# Nanobody changes against a Methanoculleus nucleotidyltransferase domain-containing protein

Target, a nucleotidyltransferase domain-containing protein from Methanoculleus: MDLLAAGVPLPEWARGIGIYGSYAEGANTAGSDLDLRVLVDEYTPDLEVHAARVGRRAGAVVGTEANLLILTPERLSDLKETDQPFYISLVRSSLTLGGAPIDNA

Starting nanobody, numbered sequentially: QVQLQESGGGLVQPGGSLRLSCIASGRTSDIDVMGWFRQVPGKERTFVSGIWLDDDEMYYVNSVKGRFTISRDRAKNTVYLQMNSLKPEDTAVYYCAAYEDSIKIMYWGQGTQVTVSS

Structure prediction before any mutation:
């Protein structure tokens, strides 16, 4: 919860924001990217610009490169069918920083 | 208004390389980001790479990191996508995109076909 106070606030266009990958599992090293995920109701291409802006800010705070993955209910449903290991990683091995978690979206 | 024109698509073998170009013309001074999306028939257009025009910071979807490089020539208002180590799953129509944040408008090119097949 206090990670949002470190400069990764919930964007107004998003229902939830969290981390996954090595940072969420505590397995990160000095060379690890910060993997962020953002849940939105509906994808639009301009969200990639806004997401990139969030990633730049978060990466600057943490001191590493940040990647941001935009998720919708449709994208999560698709991942569950087409890449189940990744879907499970997002649902089970991620940390919600603010707003809605993925499993309750 | 902004017009975008892509070029550089084609047919290549797996492991090959292509370089896409996108020339921006018209009222380009207020464009904040340029980049590339791609579309496979029957699926929605997906993000590939972008570059911030104020400081040239680049970003990529994970599936292309280490293989694709976005760059630009500031003097020519041109953005490039160097695509190396191409795979059949990279086959798509590639669209150049530009975003003007002040008016919330996304501009699109007409697309260029990239086909990776053996």
């Amino acid at each position: 919860m206090d990670l949002l106070a470190a400069g990764v606030p919930l964007p107004e266009w998003a229902r939830g924001i969290g981390i996954y990958g090595s940072y969420a599992e505590g397995a990160n090293t000095a060379g690890s990217d910060l993997d962020l995920r953002v849940l939105v109701d509906e994808y639009t291409p301009d969200l990639e610009v806004h997401a990139a802006r969030v990633g730049r800010r978060a990466g600057a705070v943490v001191g590493t490169e940040a990647n941001l993955l935009i998720l919708t209910p449709e994208r999560l449903s698709d991942l569950k069918e087409t890449d189940q290991p990744f879907y499970i990683s997002l649902v089970r091995s991620s940390l919600t920083l603010g707003g809605a978690p993925i499993d309750n979206a | 208004q902004v017009q975008l024109q892509e070029s550089g698509g084609g047919l290549v073998q797996p492991g090959g390389s292509l370089r896409l170009s996108c020339i921006a013309s018209g009222r380009t001074s207020d464009i904040d980001v340029m980049g590339w999306f791609r579309q496979v028939p029957g699926k929605e257009r997906t993000f590939v790479s972008g570059i911030w025009l104020d400081d040239d910071e680049m970003y990529y979807v994970n599936s292309v990191k280490g293989r694709f490089t976005i760059s630009r020539d500031r003097a020519k208002n041109t953005v490039y996508l160097q695509m190396n180590s191409l795979k059949p799953e990279d086959t798509a129509v590639y669209y150049c995109a530009a975003y003007e944040d002040s008016i919330k408008i996304m501009y699109w090119g007409q697309g260029t076909q990239v086909t990776v097949s053996s």

All structures and binding effects here were computed, not measured.

## E57P and K104R

Binder E57 formed a salt bridge with target R56, and binder K104 grazed target H50. With E57P and K104R, the binder was predicted to grip about as well, so the starting design remained the baseline. Proline still touched R56 without the charge pairing, and R104 only brushed target E12.

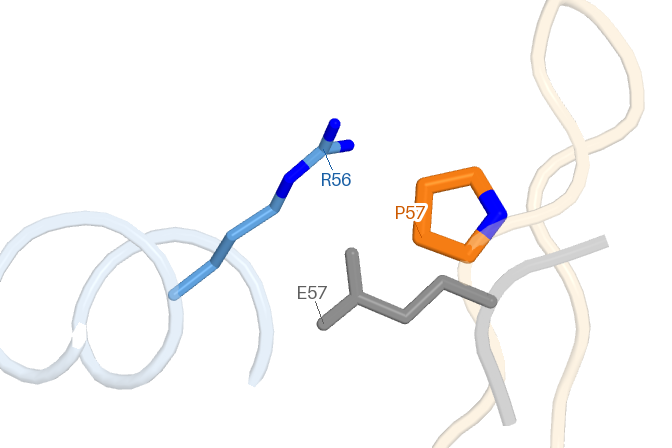
E57P beside target R56, with the old side chain gray, the new one orange and the target blue. In every panel, a dashed line is a polar contact in that particular model; the text counts only contacts that most of the models share.

## Y59E and Y99F

Y59 in CDR2 rested on target A52, and Y99 in CDR3 on target D46, V49 and H50. Once Y59E and Y99F were introduced, predicted binding became tighter, and this variant became the baseline.

The binder shifted. E59 lay along target V49, A52 and R53 and paired with R56, while F99 kept only D46. Binder F47 and W52 gained contacts, and binder K65 lost its links to target D33 and N67. An acid plausibly suited this arginine-rich helix, though neither change was tested alone.

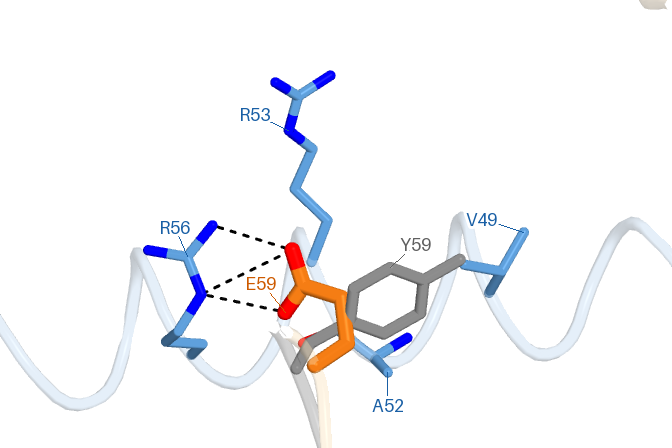
Y59E with target V49, A52, R53 and R56, the old binder laid onto the new pose.

## F99I

Binder F99 leaned against target D46. Predicted affinity for the F99I variant went up, and it became the baseline. Isoleucine kept that contact, while binder D101 gained a hydrogen bond to target H50 and binder D55 lost a salt bridge to target R53. This exchange did not clearly explain the gain.

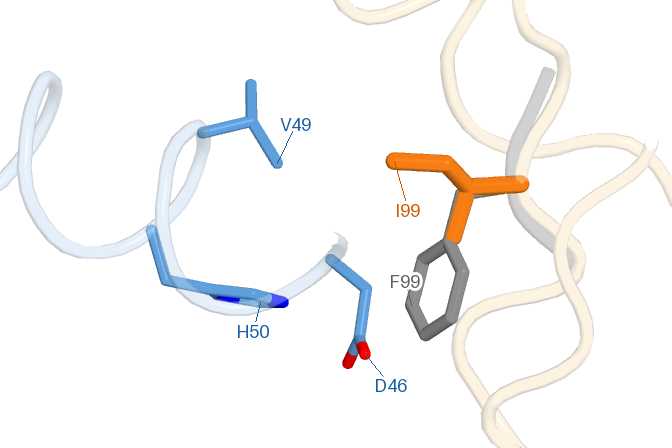
F99I with target D46, V49 and H50.

## E57D, E59L, I99L and M106N

Binder E57 now paired with target R53, R56 and R57, and E59 with R53 and R56. Binder I99 and M106 both touched target D46. The variant's modelled grip loosened sharply, and it was discarded. In a shifted pose, D57 paired only with R56 and L59 touched only target A52. L99 met target V49 and H50, and N106 hydrogen-bonded to D46. Reduced charge pairing at 57 and 59 probably contributed.

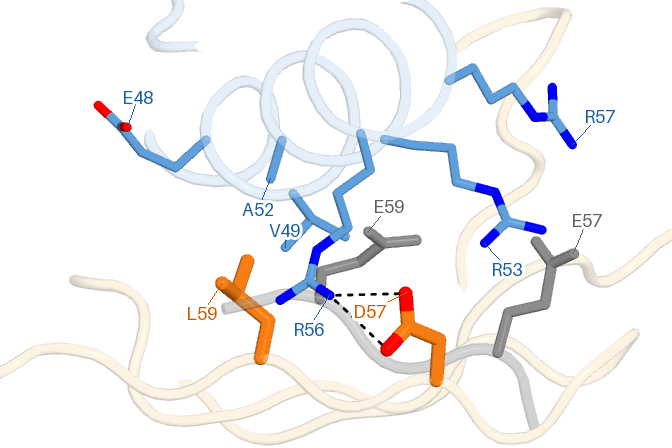
E59L and E57D with target A52, R53, R56 and R57.

## M58L

M58 in CDR2 made only glancing contact with target R56. With M58L, the predicted grip was about the same, and methionine stayed. L58 hydrogen-bonded to R56 through backbone, while binder E59 lost its salt bridge to target R53. The side chain itself seemed to matter little.

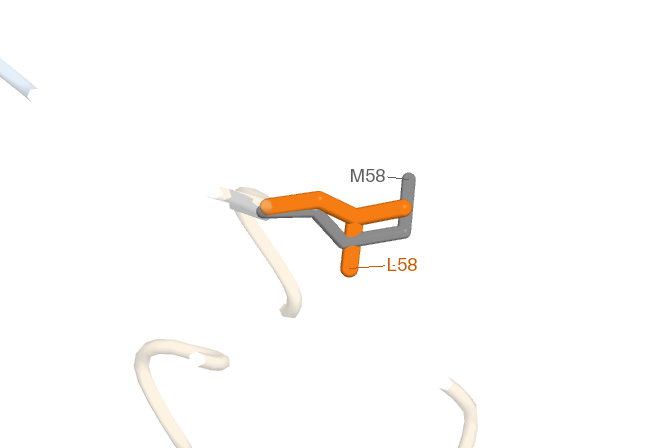
M58L, with no target residue close enough to draw.

## V33A, E57D, I99Y and D101E

V33 in CDR1 touched target V49, and E57 engaged the target arginines. In CDR3, I99 met target D46 and D101 bonded to target H50. Once these changes were introduced, the binder became far weaker in prediction, and the baseline held. No reliable pose emerged to show why.

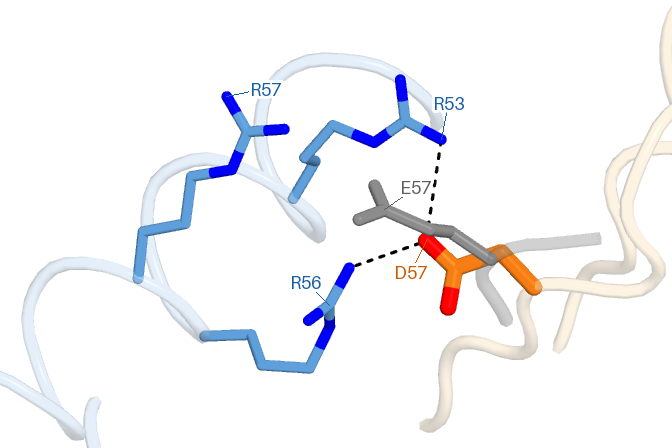
E57D with target R53, R56 and R57.

## D55Q, E57K, E59P and K104W

Binder E57 and E59 paired with target arginines, while D55 and K104 only skimmed target R53 and D46, respectively. Predicted affinity fell steeply, and the changes were dropped. The pose was uncertain, but removing acids and adding a lysine opposite arginines was likely unfavorable.

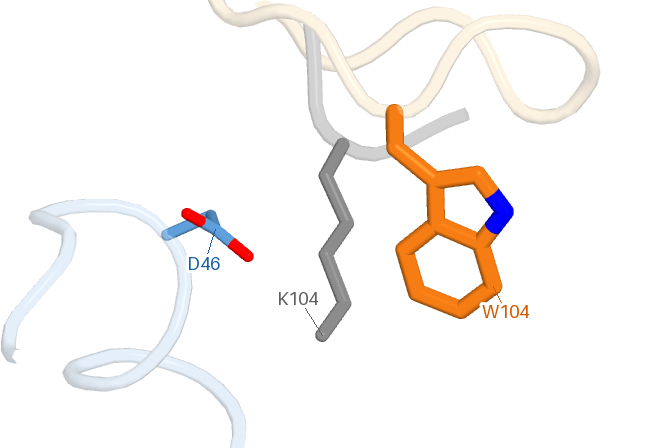
K104W near target D46, laid onto the baseline pose.

## E57K, D101N, K104I and M106D

Binder E57 faced the target arginines, D101 bonded to target H50, and K104 and M106 lay by target D46. The computed grip loosened greatly, leaving the baseline unchanged. Without a dependable pose, repulsion was only a possible cause: K57 could have opposed the arginines, and D106 the target's D46.

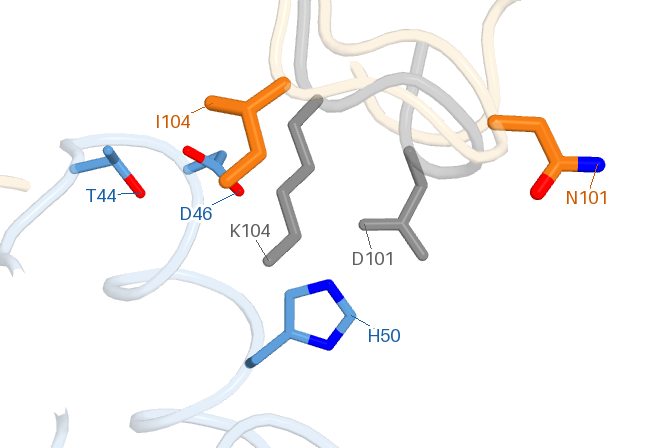
D101N and K104I near target T44, D46 and H50, laid onto the baseline pose.

## E57L, M58V, I99L and D101E

Binder E57 held the target arginines, M58 grazed target R56, and I99 and D101 met target D46 and H50, respectively. With these changes, the binder was predicted to grip far worse, and none was kept. It could not be placed confidently, though losing the charge at 57 may have contributed.

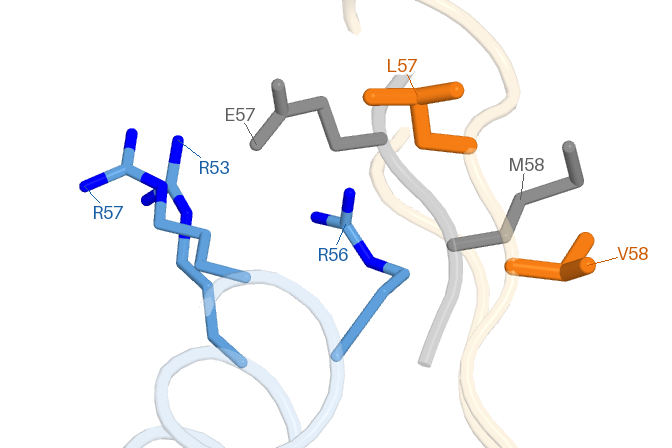
E57L and M58V with target R53, R56 and R57.

## E57V

Binder E57 formed salt bridges with target R53, R56 and R57. Once E57V was introduced, predicted binding became weaker, so glutamate stayed. Valine, short and uncharged, scarcely reached R53 and R56, suggesting that the salt bridges mattered. E57P had perhaps been tolerated because, in the starting pose, E57 paired with R56 alone.

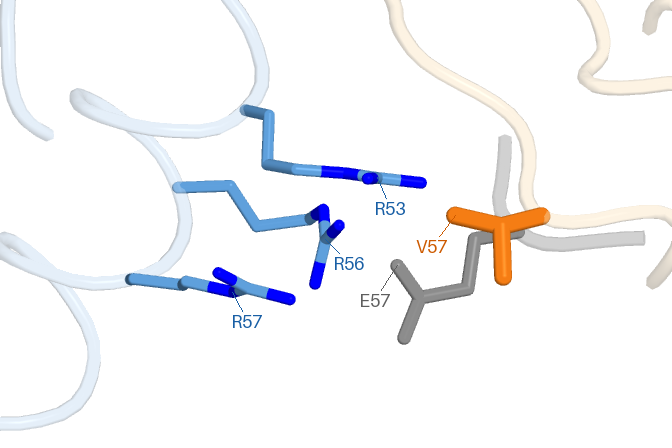
E57V with target R53, R56 and R57.

## V33A, W52F, E57D and E59Y

Binder V33 touched target V49, W52 covered target V49, H50 and R53, and both glutamates paired with arginines. Predicted affinity dropped a long way, and the baseline stood. The pose moved, with A33 and F52 still against V49, but D57 paired only with target R56 and Y59 touched only target A52. This resembled the starting arrangement, hinting that the glutamates supported the newer one.

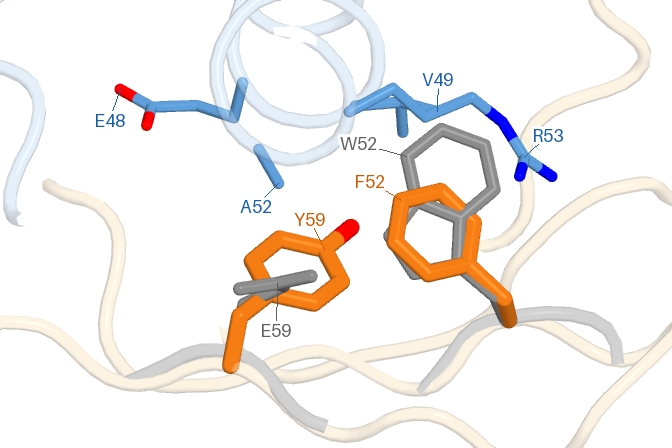
E59Y and W52F with target E48, V49, A52 and R53, the old binder laid onto the new pose.

## W52F, D55Q, I99F and M106A

In CDR2, W52 lay against target V49, H50 and R53, and D55 brushed R53. In CDR3, I99 touched target D46, and M106 target P45 and D46. The variant's predicted grip tightened, making it the baseline.

F52 preserved the tryptophan's contacts, F99 reached both P45 and D46, and Q55 and A106 made no lasting contact. Binder E59 settled against target R56 but lost its salt bridge to R53. Isoleucine had earlier beaten phenylalanine at 99, so either the preference depended on neighbors such as 106, or other changes supplied the gain.

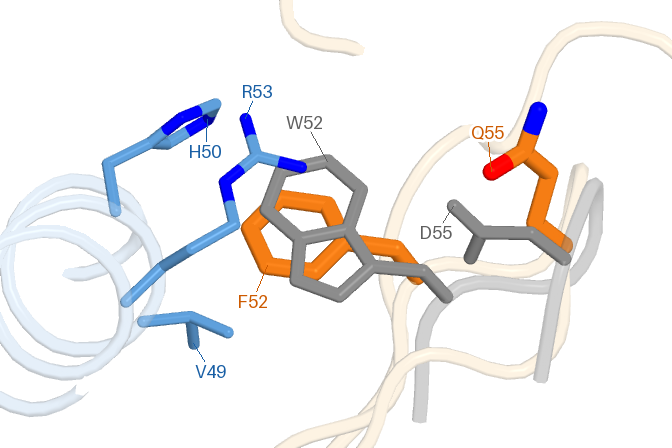
W52F and D55Q with target V49, H50 and R53.

## G50A, E57Y, F99W and D101E

Binder G50 just reached target V49, E57 held the arginines, F99 covered target P45 and D46, and D101 bonded to target H50. With these changes, the modelled grip was far worse, and the baseline remained. Every residue grew, so crowding was plausible, but no trustworthy pose confirmed it.

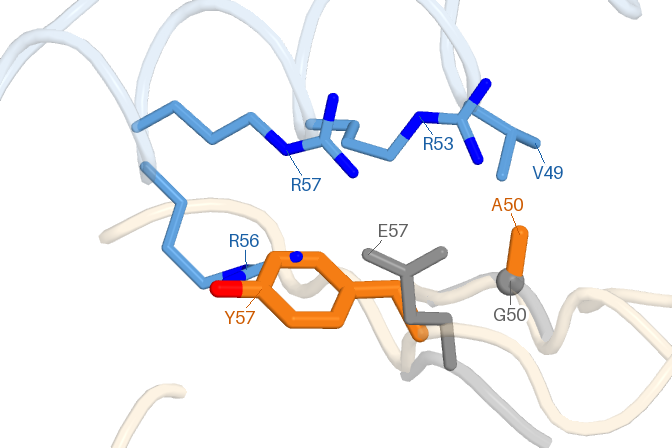
E57Y and G50A near target V49, R53, R56 and R57, laid onto the baseline pose.

## F52N and D101V

Binder F52 covered target V49, H50 and R53, while D101 bonded to H50 near the like-charged target D46. Once F52N and D101V were introduced, computed binding became much weaker, and both were discarded. N52 hardly reached R53, and V101 touched D46 instead of H50. Losing the ring and the hydrogen bond apparently outweighed any relief from repulsion.

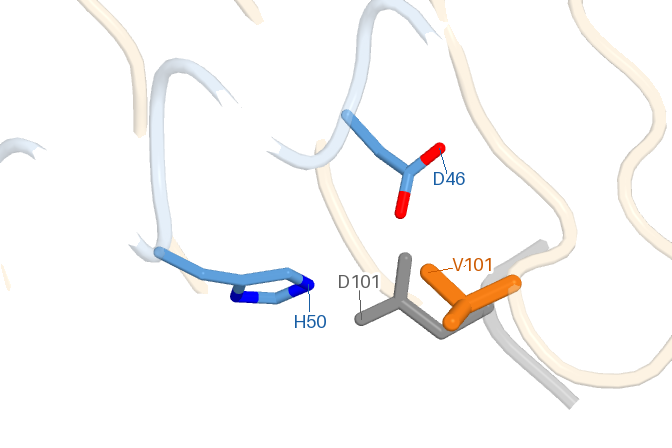
D101V with target D46 and H50.

## F52W, E57D, M58I and E59Y

Binder F52 and E59 lay over target V49 and R53, both glutamates paired with target R56, and M58 skimmed it. Predicted affinity went far down, and nothing was carried forward. The pose was unresolved. Tryptophan had served at 52 before, making the glutamate replacements likelier causes.

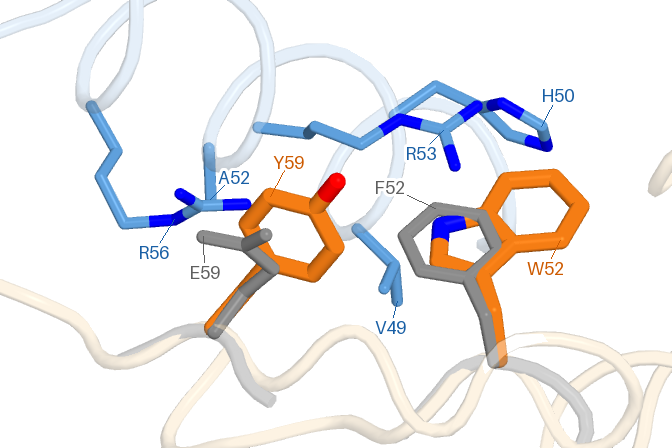
E59Y and F52W near target V49, H50, A52, R53 and R56, laid onto the baseline pose.

## G50S, F52L, E59R and F99Y

Binder G50, F52 and E59 clustered around target V49, with E59 also pairing with target R56, while F99 met target P45 and D46. The predicted grip loosened drastically, and the baseline held. No pose was convincing, though R59 might have been repelled by the target arginines.

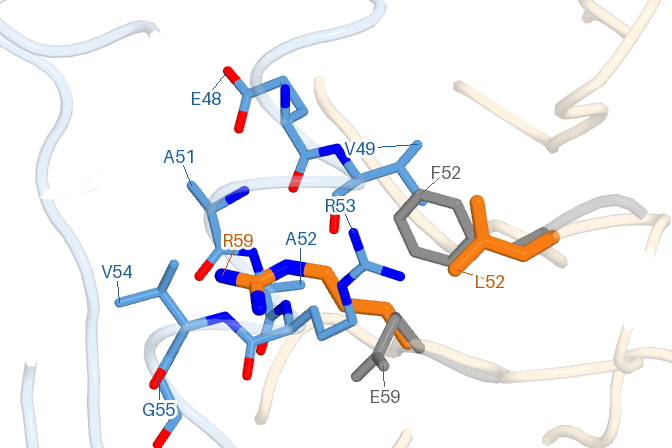
E59R and F52L near target E48, V49, A52 and R53, laid onto the baseline pose.

## F99N

Binder F99 rested against target P45 and D46. With F99N, the binder was expected to grip far worse, so phenylalanine stayed. Asparagine only grazed target D46 and H50. Binder F37 and N62 lost contacts with target E48 and A66, although binder I103 gained target W13 and H50. Position 99 appeared to need nonpolar bulk.

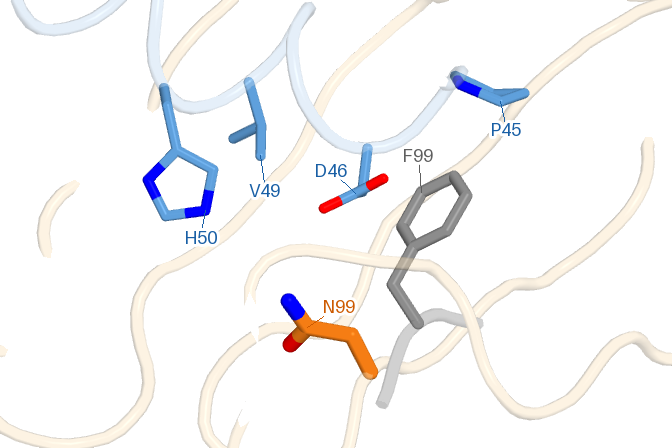
F99N with target P45, D46, V49 and H50.

## V33I, G50Q, F99N and D101N

Binder V33 and, marginally, G50 met target V49, while F99 touched target P45 and D46 and D101 bonded to target H50. Once these changes were introduced, predicted binding became far weaker, and they were dropped. The contacts were uncertain, but F99N alone had already produced a large loss.

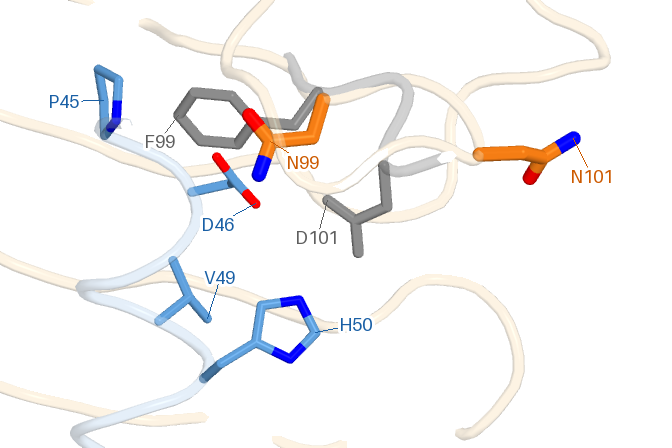
D101N and F99N near target P45, D46, V49 and H50, laid onto the baseline pose.

## V33W

Binder V33 sat against target V49. Predicted affinity for the V33W variant fell sharply, and valine was retained. No credible pose was found, possibly because tryptophan was too large for the space beside V49.

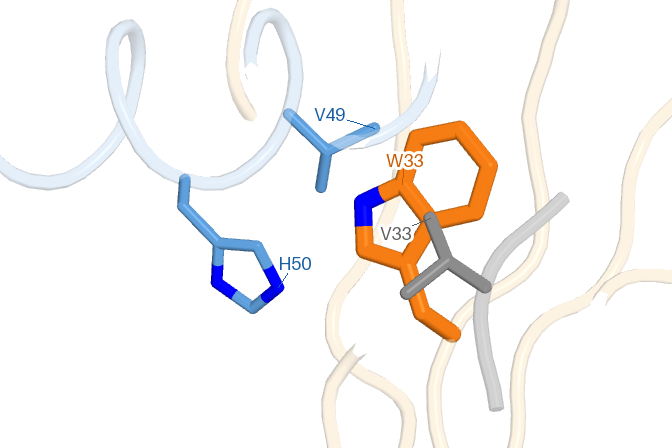
V33W with target V49 and H50.

## Y59E, Y99F, W52F, D55Q and M106A together

The best design carried these five changes. It was predicted to bind far better than the start, with moderate confidence in its interface.

Final nanobody: QVQLQESGGGLVQPGGSLRLSCIASGRTSDIDVMGWFRQVPGKERTFVSGIFLDQDEMEYVNSVKGRFTISRDRAKNTVYLQMNSLKPEDTAVYYCAAFEDSIKIAYWGQGTQVTVSS

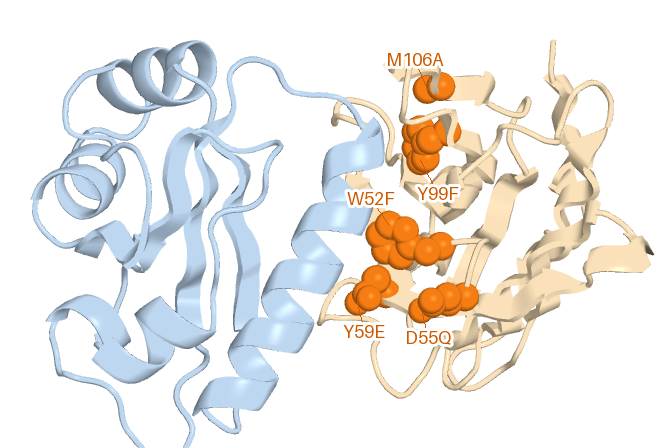
The final complex, target pale blue and binder pale orange, with side chains that differ from the start as orange spheres.

## What the predictions favored

The predictions favored glutamates at binder 57 and 59, facing the target helix bearing R53, R56 and R57. They also favored nonpolar cover for target P45, V49 and their neighbors: a compact valine at binder 33, an aromatic ring at 52, and phenylalanine or isoleucine at 99, supported by framework F37, F47 and W108. Binder D101 added a hydrogen bond to target H50, and binder K104 a salt bridge to target D46.

Single changes argued against great bulk at 33, a small polar residue at 99, and removing the charge at 57 once it engaged all the arginines. Basic residues at 57 or 59, the shorter aspartate at 57, and replacements of binder G50 or D101 also fared poorly, but only alongside other changes, so their individual costs remained uncertain.